Scientist: Let me put both starting sequences down first.
Target, a DUF3572 family protein: MIDSTGHRISAEQAEEIATQALVQMTSDPEQVGRFLATSGIGPEAIRTAAAEPGFLAGVLEFYMSDEALLLAFCENAGIRPTMIAAARHVLAKDLPNDA
Binder, a 125-residue nanobody: DVQLVESGGGLVQPGGSLRLSCAASGRTSSNNVTGWFRQAPGKEREFVVAIANELILADAVSLEGRFTISRDNAKNTVYLQINSLRPEDTAVYYCASTLVRRLRLLLKPEGYDYWGQGTLVTVSS

In silico complex, binder last:
Amino acid sequence: MIDSTGHRISAEQAEEIATQALVQMTSDPEQVGRFLATSGIGPEAIRTAAAEPGFLAGVLEFYMSDEALLLAFCENAGIRPTMIAAARHVLAKDLPNDA
Amino acid sequence: DVQLVESGGGLVQPGGSLRLSCAASGRTSSNNVTGWFRQAPGKEREFVVAIANELILADAVSLEGRFTISRDNAKNTVYLQINSLRPEDTAVYYCASTLVRRLRLLLKPEGYDYWGQGTLVTVSS
């Protein structure tokens, strides 16, 4: 659950948002294909990459590059679009969950 | 709210294969993640693999690709194919389901809300 207080997103909240975005993407094979193509990775790499600190940031960057996709996710998840940008920013830092 | 039933366990010889099934019913969602775990006698539950829809999100590297997973969305059923079985693979295999909050929680039993009863796989030595 994400509190919509704006730019004060914890590392845990950012991870939750990105994970929800990843799981929702998997329900649409076309979107998975687009993500893999723009990211330059194969589907087998996801199972190694999903544990990587920067992978989840990349998922959110994919959404941010497609306004219709981003807005649909935000509506479905009950998350404000500004929270997506904040979450990506937090996840782009070195290993915030290990601090 | 979600019911999970595993099937397909049994006795198999080393080198053999089995296909386990996890049938889900109740209030399921395309946003559910299904995980497989196993528990050998005297050990804690060990993560095997997690899948969302038809995409593998994570698997245990120590199993070296001998376990593969797939999903039939029309049947709300996830399949775990176990190949090249060894005596060390003897365990009760459990499926589990959750609306995931954090990706790293998928690797731990605590990350899953619903559990099946388990199905026993015995690999004779």
Where on the target does it sit?

Colleague: On a surface made mostly of helices, with E15, T19, L22, V23, T26, S27, P29, V32, L36, I46, R47, A50 and A51, plus the loop residues D28, P43, E44 and A45. Much of it is nonpolar, with a negative charge at E15 and a positive one at R47. Binder residues are numbered straight along the chain, not by an antibody scheme.

Scientist: And how does the starting binder meet that surface in the model?

Colleague: With all three CDRs. In CDR1, V33 touches the target's V23. In CDR2, A52 sits against V23 and T26, N53 hydrogen-bonds to T26, L55 lies on T26 and V32, and D59 forms a salt bridge with R47. In CDR3, V100 meets T19 and V23, L103 hydrogen-bonds through its backbone to E15 and T19, and R104 forms a salt bridge with E15. All of this is computed: a structure prediction model scores the interface, and that score, not a binding experiment, decides what we call a gain or a loss.

Scientist: Trial 1 is A52→L, in CDR2. What happens?

Colleague: A predicted gain, so L52 joins the parent sequence. A52 touches the target's V23 and T26; L52 keeps both and adds L22. The larger nonpolar side chain probably suits this greasy patch better. The gain comes even though the pose shifts and two salt bridges disappear from the model, D59 with R47 and R104 with E15.

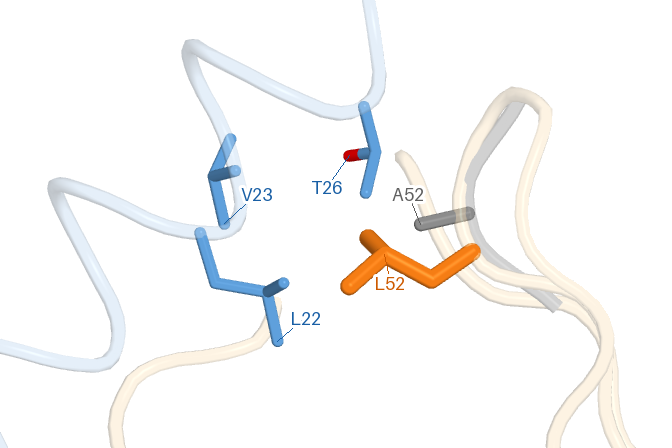
Close-up of A52→L near the target's L22, V23 and T26, with the old side chain in gray, the new one in orange and the target's residues in blue. These views use one predicted model apiece and draw its polar contacts as dashes; a bond that most other predictions lack is treated as absent in the text.

Scientist: Trial 2 combines N53→V in CDR2 with R102→K and L107→I in CDR3.

Colleague: That is a large predicted loss, and the parent sequence stays. In the parent, N53 hydrogen-bonds to the target's T26 and to the backbone of V23, R102 forms a salt bridge with E15, and L107 rests on A51. The variant has no reliably placed pose, so its new contacts can't be read. Valine can't replace the hydrogen bonds of the N53 side chain, which may contribute, but the three mutations aren't separated.

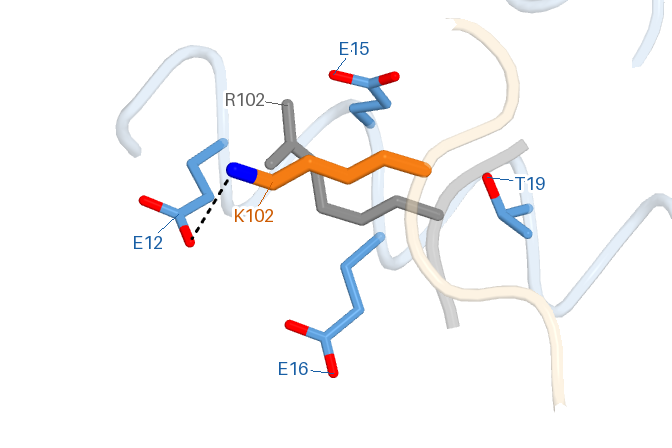
Close-up of R102→K, with the target's E12, E15, E16 and T19.

Scientist: Trial 3 takes one of those positions alone, with a different residue: L107→P.

Colleague: A predicted loss, so L107 remains. L107 touches the target's A51, while P107 makes no lasting contact. Elsewhere, L55 lets go of L22, N53 of S27, and L103 loses its backbone hydrogen bond to E15; N31 picks up V23 in return. The smaller proline probably leaves less nonpolar contact here.

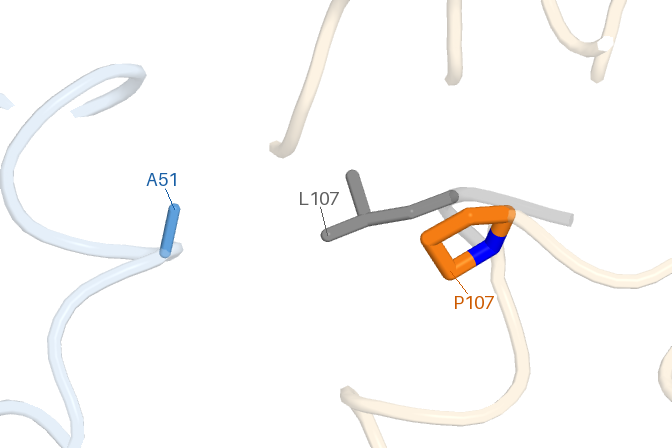
Close-up of L107→P beside the target's A51.

Scientist: Trial 4 has a mutation in each CDR: N32→D, I56→F and V100→T.

Colleague: The result is a large predicted loss, and none of the three is kept. In the parent, V100 lies against the target's T19, while N32 and I56 only graze V23 and I46. The variant's pose is too uncertain to interpret. Polar T100 may suit the spot less well than valine, though this trial can't say which mutation does the harm.

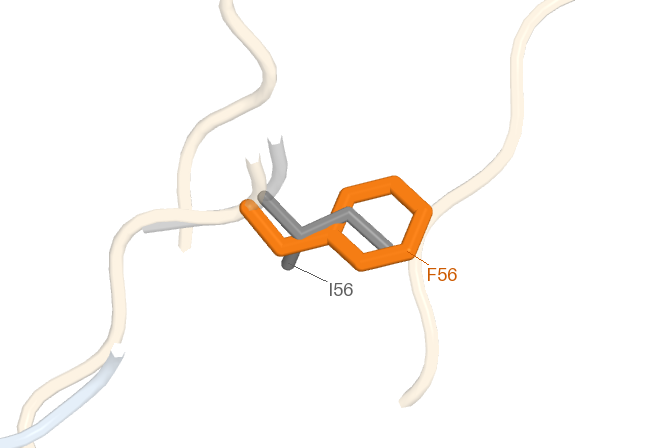
Close-up of I56→F, with the variant laid onto the earlier design's pose and no target residue close enough to be drawn.

Scientist: Trial 5 is A58→S, at the far end of CDR2.

Colleague: No real predicted change, so the parent sequence keeps A58. Alanine and serine both rest on the target's R47. The added hydroxyl finds no hydrogen bond in this pose, which fits the flat result.

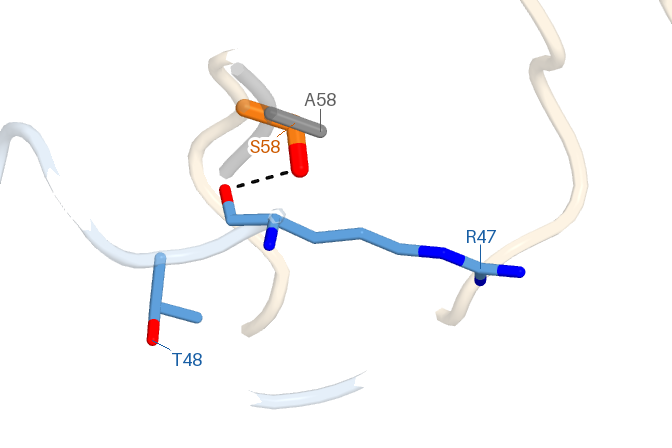
Close-up of A58→S, with the target's R47 and T48.

Scientist: Trial 6 brings A58→S back, together with L106→G and L107→P in CDR3.

Colleague: Now there is a predicted gain, and all three mutations enter the parent sequence. The pose shifts. The S58 side chain hydrogen-bonds to the backbone of the target's P43, and its own backbone pairs with that of R47. P107 moves from A51 to R47, and G106 grazes A51. L55 gains V32 and L36 but gives up L22, and R102 leaves E15.

Scientist: Which mutation earns the credit?

Colleague: None can be singled out. A58→S alone changes nothing and L107→P alone is a loss, while L106→G is never tried alone. Glycine's flexibility may help the loop accept the proline, but that is an inference.

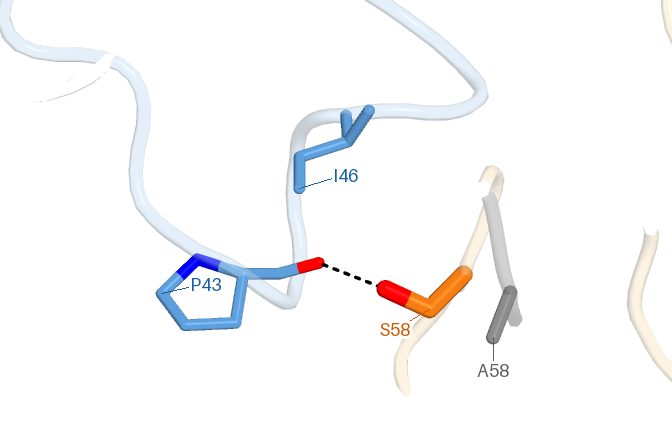
Close-up of A58→S, with the old binder laid onto the new pose and the target's P43 and I46 drawn.

Scientist: Trial 7 is S30→A in CDR1, E54→L in CDR2 and V100→M in CDR3.

Colleague: A large loss is predicted, and the parent sequence holds. L54 keeps E54's backbone pairing with the target's T26 and its contact with P29, and even adds S27 and D28. But M100 keeps only T19, where V100 also touches L22 and V23, and S58 loses its hydrogen bonds to P43 and R47. The longer methionine may fit less well than valine, but the trial doesn't isolate it. Extra contacts at one position clearly don't guarantee a better prediction.

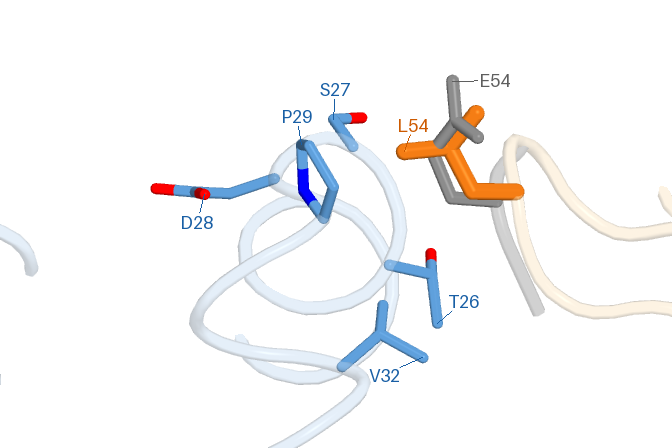
Close-up of E54→L, with the target's T26, S27, D28, P29 and V32.

Scientist: Trial 8 is a single mutation in CDR2, D59→Y.

Colleague: It brings a large predicted loss, so D59 stays. In this parent model D59 forms a salt bridge with the target's R47; Y59 makes no steady contact. The pose shifts too, with F47 leaving R47 and L55 leaving V32 and L36. Losing a negative charge opposite a positive one is a likely part of the reason.

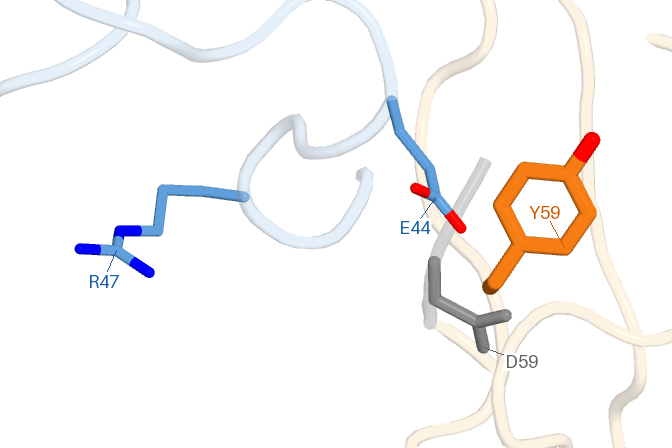
Close-up of D59→Y, with the target's E44 and R47.

Scientist: Trial 9 is another single one in CDR2: L55→N.

Colleague: Again the predicted loss is large, and L55 is retained. It lies against the target's T26, V32, L36 and I46, a largely nonpolar group. With asparagine there, the model no longer places the binder with confidence. A polar side chain is probably a poor match for that pocket of neighbors.

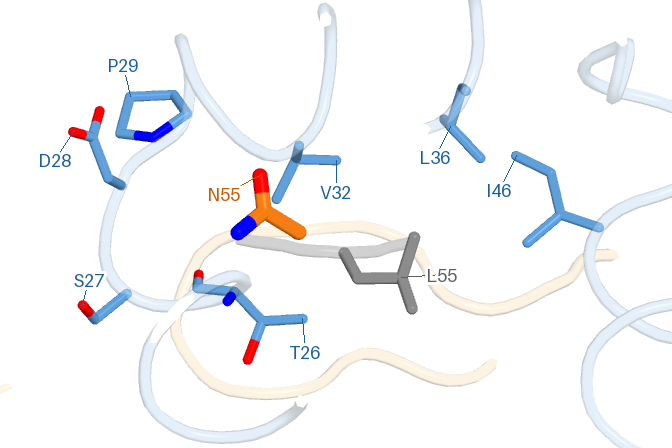
Close-up of L55→N, with the variant laid onto the earlier design's pose and the target's T26, S27, D28, P29, V32, L36 and I46 drawn.

Scientist: Trial 10 goes to the later part of CDR3, with K108→T.

Colleague: A predicted gain, and T108 becomes part of the parent sequence. Neither lysine nor threonine has a lasting contact with the target, so the contacts don't explain why it helps.

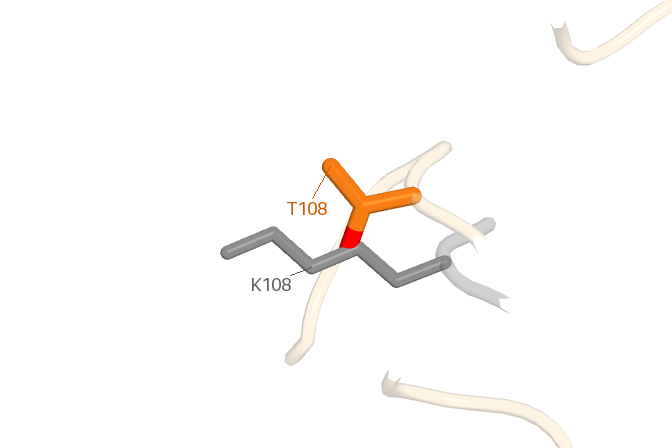
Close-up of K108→T, with no target residue close enough to be drawn.

Scientist: Trial 11 is S58→Y plus D59→N plus R101→Q.

Colleague: Together they give a predicted loss, and the parent sequence is unchanged. S58 hydrogen-bonds to the backbone of the target's P43 and pairs backbone to backbone with I46 and R47; Y58 only touches P43. D59 lightly touches P43, E44 and R47, and N59 loses even that. Q101 does gain a contact with T19. Tyrosine's bulk may disturb the S58 hydrogen bonds, but the mutations aren't separated.

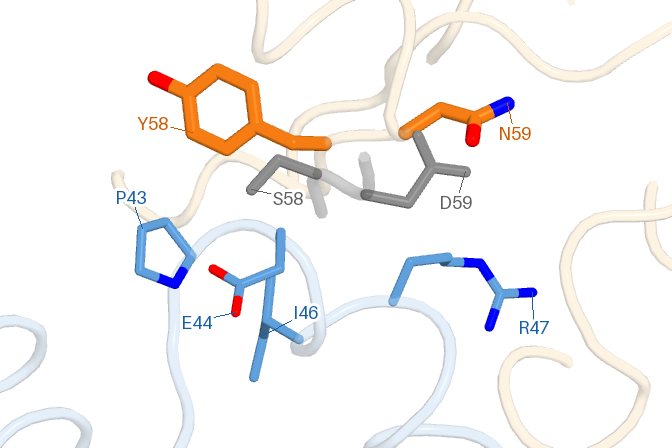
Close-up of S58→Y and D59→N, with the target's P43, E44, I46 and R47.

Scientist: Trial 12 is L55→V plus S58→A plus P107→T.

Colleague: The predicted loss is large, and none is adopted. V55 still touches the target's T26, V32 and I46 but not L36, as its smaller size might suggest. A58 lacks the S58 hydrogen bonds, and T107 loses the contact with R47. The pose shifts, and E54 no longer pairs with T26. New contacts, such as L52 with V23 and I56 with R47, don't make up for it. How much each mutation costs stays open.

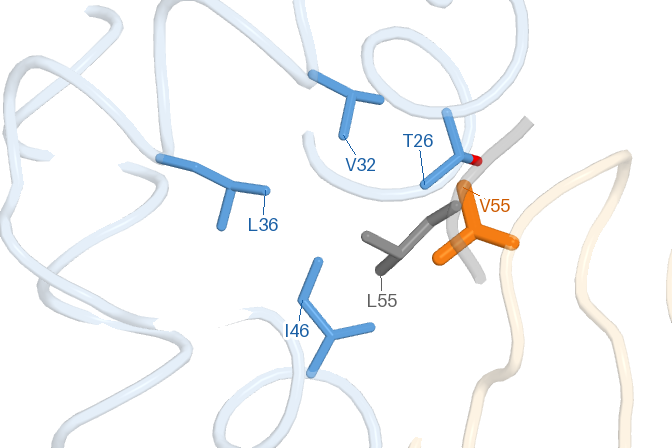
Close-up of L55→V, with the target's T26, V32, L36 and I46.

Scientist: Trial 13 tests V100 by itself, as V100→N.

Colleague: A large predicted loss, this time from one mutation, so V100 remains. V100 rests on the target's T19 and L22, and N100 holds neither. The S58 hydrogen bond to P43 also goes, while L105 gains A50. Swapping a nonpolar side chain for a polar one beside L22 is the likely problem.

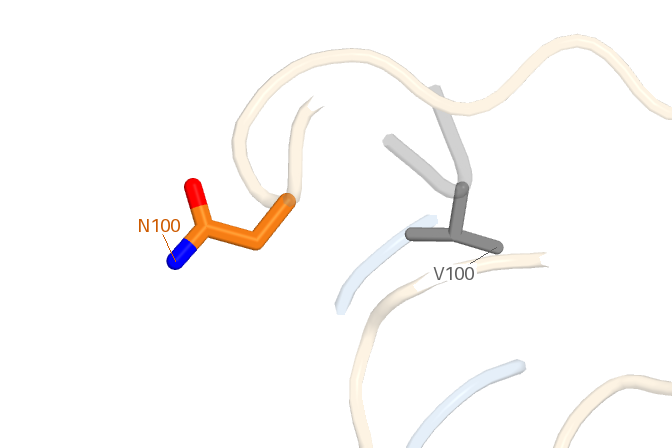
Close-up of V100→N, with the old binder laid onto the new pose and no target residue close enough to be drawn.

Scientist: Trial 14 does the same for position 58: S58→F.

Colleague: Here too the predicted loss is large, and S58 stays. F58 only grazes the target's R47, and the hydrogen bonds at P43, I46 and R47 are gone. F47 loses R47, L55 loses V32, and L63 loses P43. Phenylalanine is bulky and can't form serine's side-chain hydrogen bond, which fits the result.

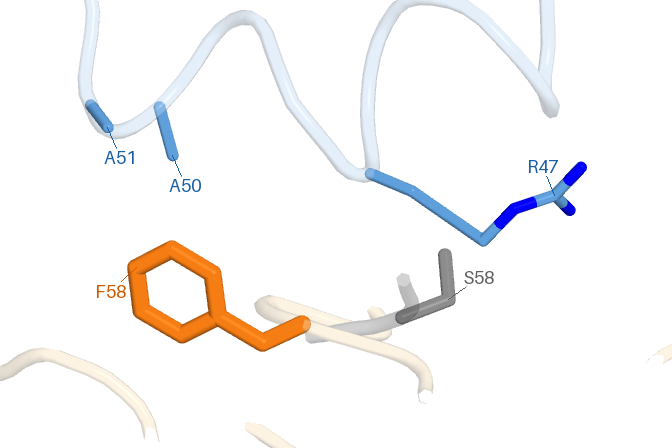
Close-up of S58→F, with the old binder laid onto the new pose and the target's R47, A50 and A51 drawn.

Scientist: Trial 15 is N31→L in CDR1 with E54→F and L57→E in CDR2.

Colleague: A large predicted loss, with no change to the parent sequence. There E54 pairs through its backbone with the target's T26 and touches P29, while N31 and L57 make only light contacts, L57 with I46, R47 and A50. The variant isn't placed with confidence, so the contacts can't show which mutation is to blame.

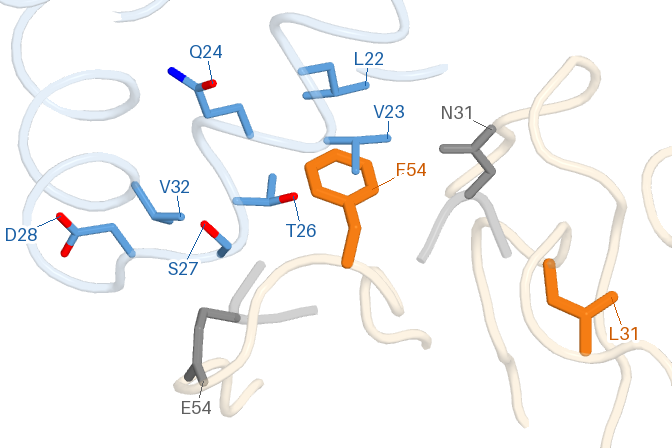
Close-up of E54→F and N31→L, with the variant laid onto the earlier design's pose and the target's L22, V23, Q24, T26, S27, D28 and V32 drawn.

Scientist: Trial 16 is R104→V in CDR3.

Colleague: This single mutation gives a large predicted loss, so R104 is kept. R104 lightly touches the target's E15, A50 and A51; V104 has no steady contact, and V100 lets go of L22. Removing a positive charge near E15 may matter, though such light contacts only partly account for so large a loss.

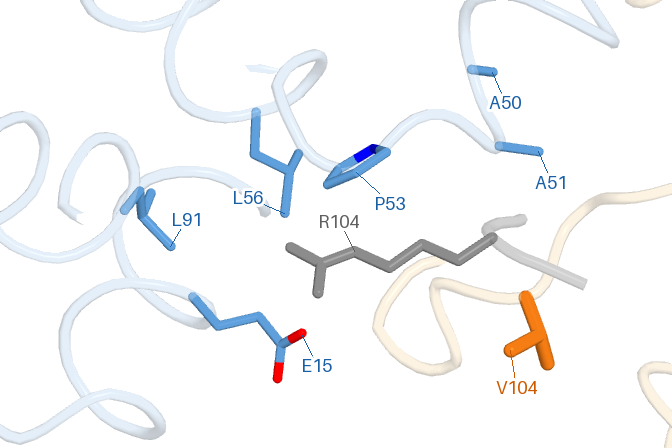
Close-up of R104→V, with the target's E15, A50, A51, P53, L56 and L91.

Scientist: Trial 17 returns to position 106, with G106→P.

Colleague: A large predicted loss, and G106 stays. Its backbone hydrogen-bonds to the target's R47, and with proline the pose can't be trusted. Proline is much more rigid than glycine, which may not suit this stretch of the loop.

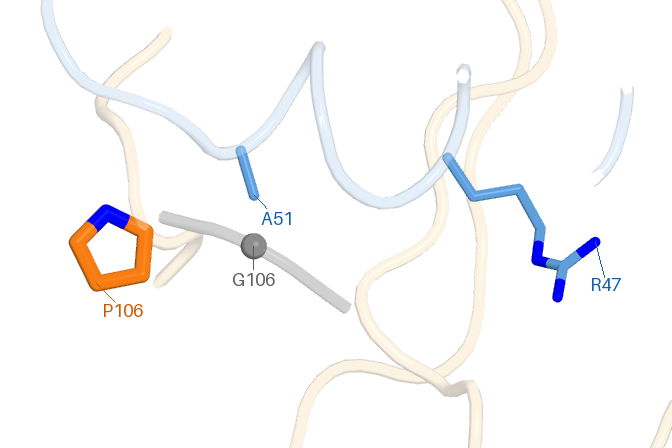
Close-up of G106→P, with the target's R47 and A51.

Scientist: So which sequence comes out best overall?

Colleague: The parent sequence as it stands after trial 10, carrying A52→L, A58→S, L106→G, L107→P and K108→T. Against the starting design it is a large predicted gain, with a confidently modelled interface. Whether it binds in reality is unknown.
Best design: DVQLVESGGGLVQPGGSLRLSCAASGRTSSNNVTGWFRQAPGKEREFVVAILNELILSDAVSLEGRFTISRDNAKNTVYLQINSLRPEDTAVYYCASTLVRRLRLGPTPEGYDYWGQGTLVTVSS

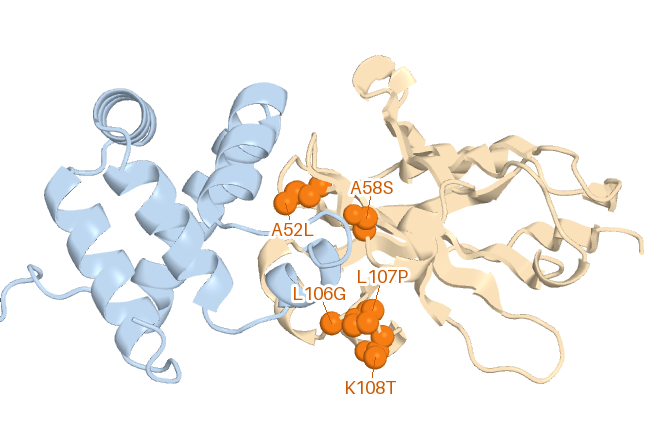
The whole final complex, with the target in pale blue, the binder in pale orange and the side chains that differ from the start as orange spheres.

Scientist: What does this target want from a binder, then?

Colleague: The predictions favor a nonpolar core. Position 52 does better with leucine than alanine, against L22 and T26. Position 55 wants leucine, against T26, V32, L36 and I46: asparagine alone is a large loss, and valine appears only in a losing group. Position 100 favors valine, against T19 and L22; asparagine alone fails, and threonine and methionine appear only in losing groups.

Scientist: And around that core?

Colleague: Small and polar at 58, where serine reaches P43, I46 and R47. Phenylalanine alone costs a lot, and tyrosine and alanine sit in losing groups, though alanine and serine score alike before the loop changes. Keep the negative charge at D59, near R47, and the positive one at R104, near E15. N53 and E54 both engage T26, but their replacements are tested only in groups, so their value is less certain.

Scientist: What about the rest of CDR3?

Colleague: Treat 106 and 107 as a pair. Glycine followed by proline is favored alongside S58, while proline at 107 without those partners is a loss, and so is proline at 106. Threonine at 108 helps for reasons the contacts don't show. Above all, avoid polar side chains in the nonpolar core, bulk at 58, and the loss of charges facing E15 and R47.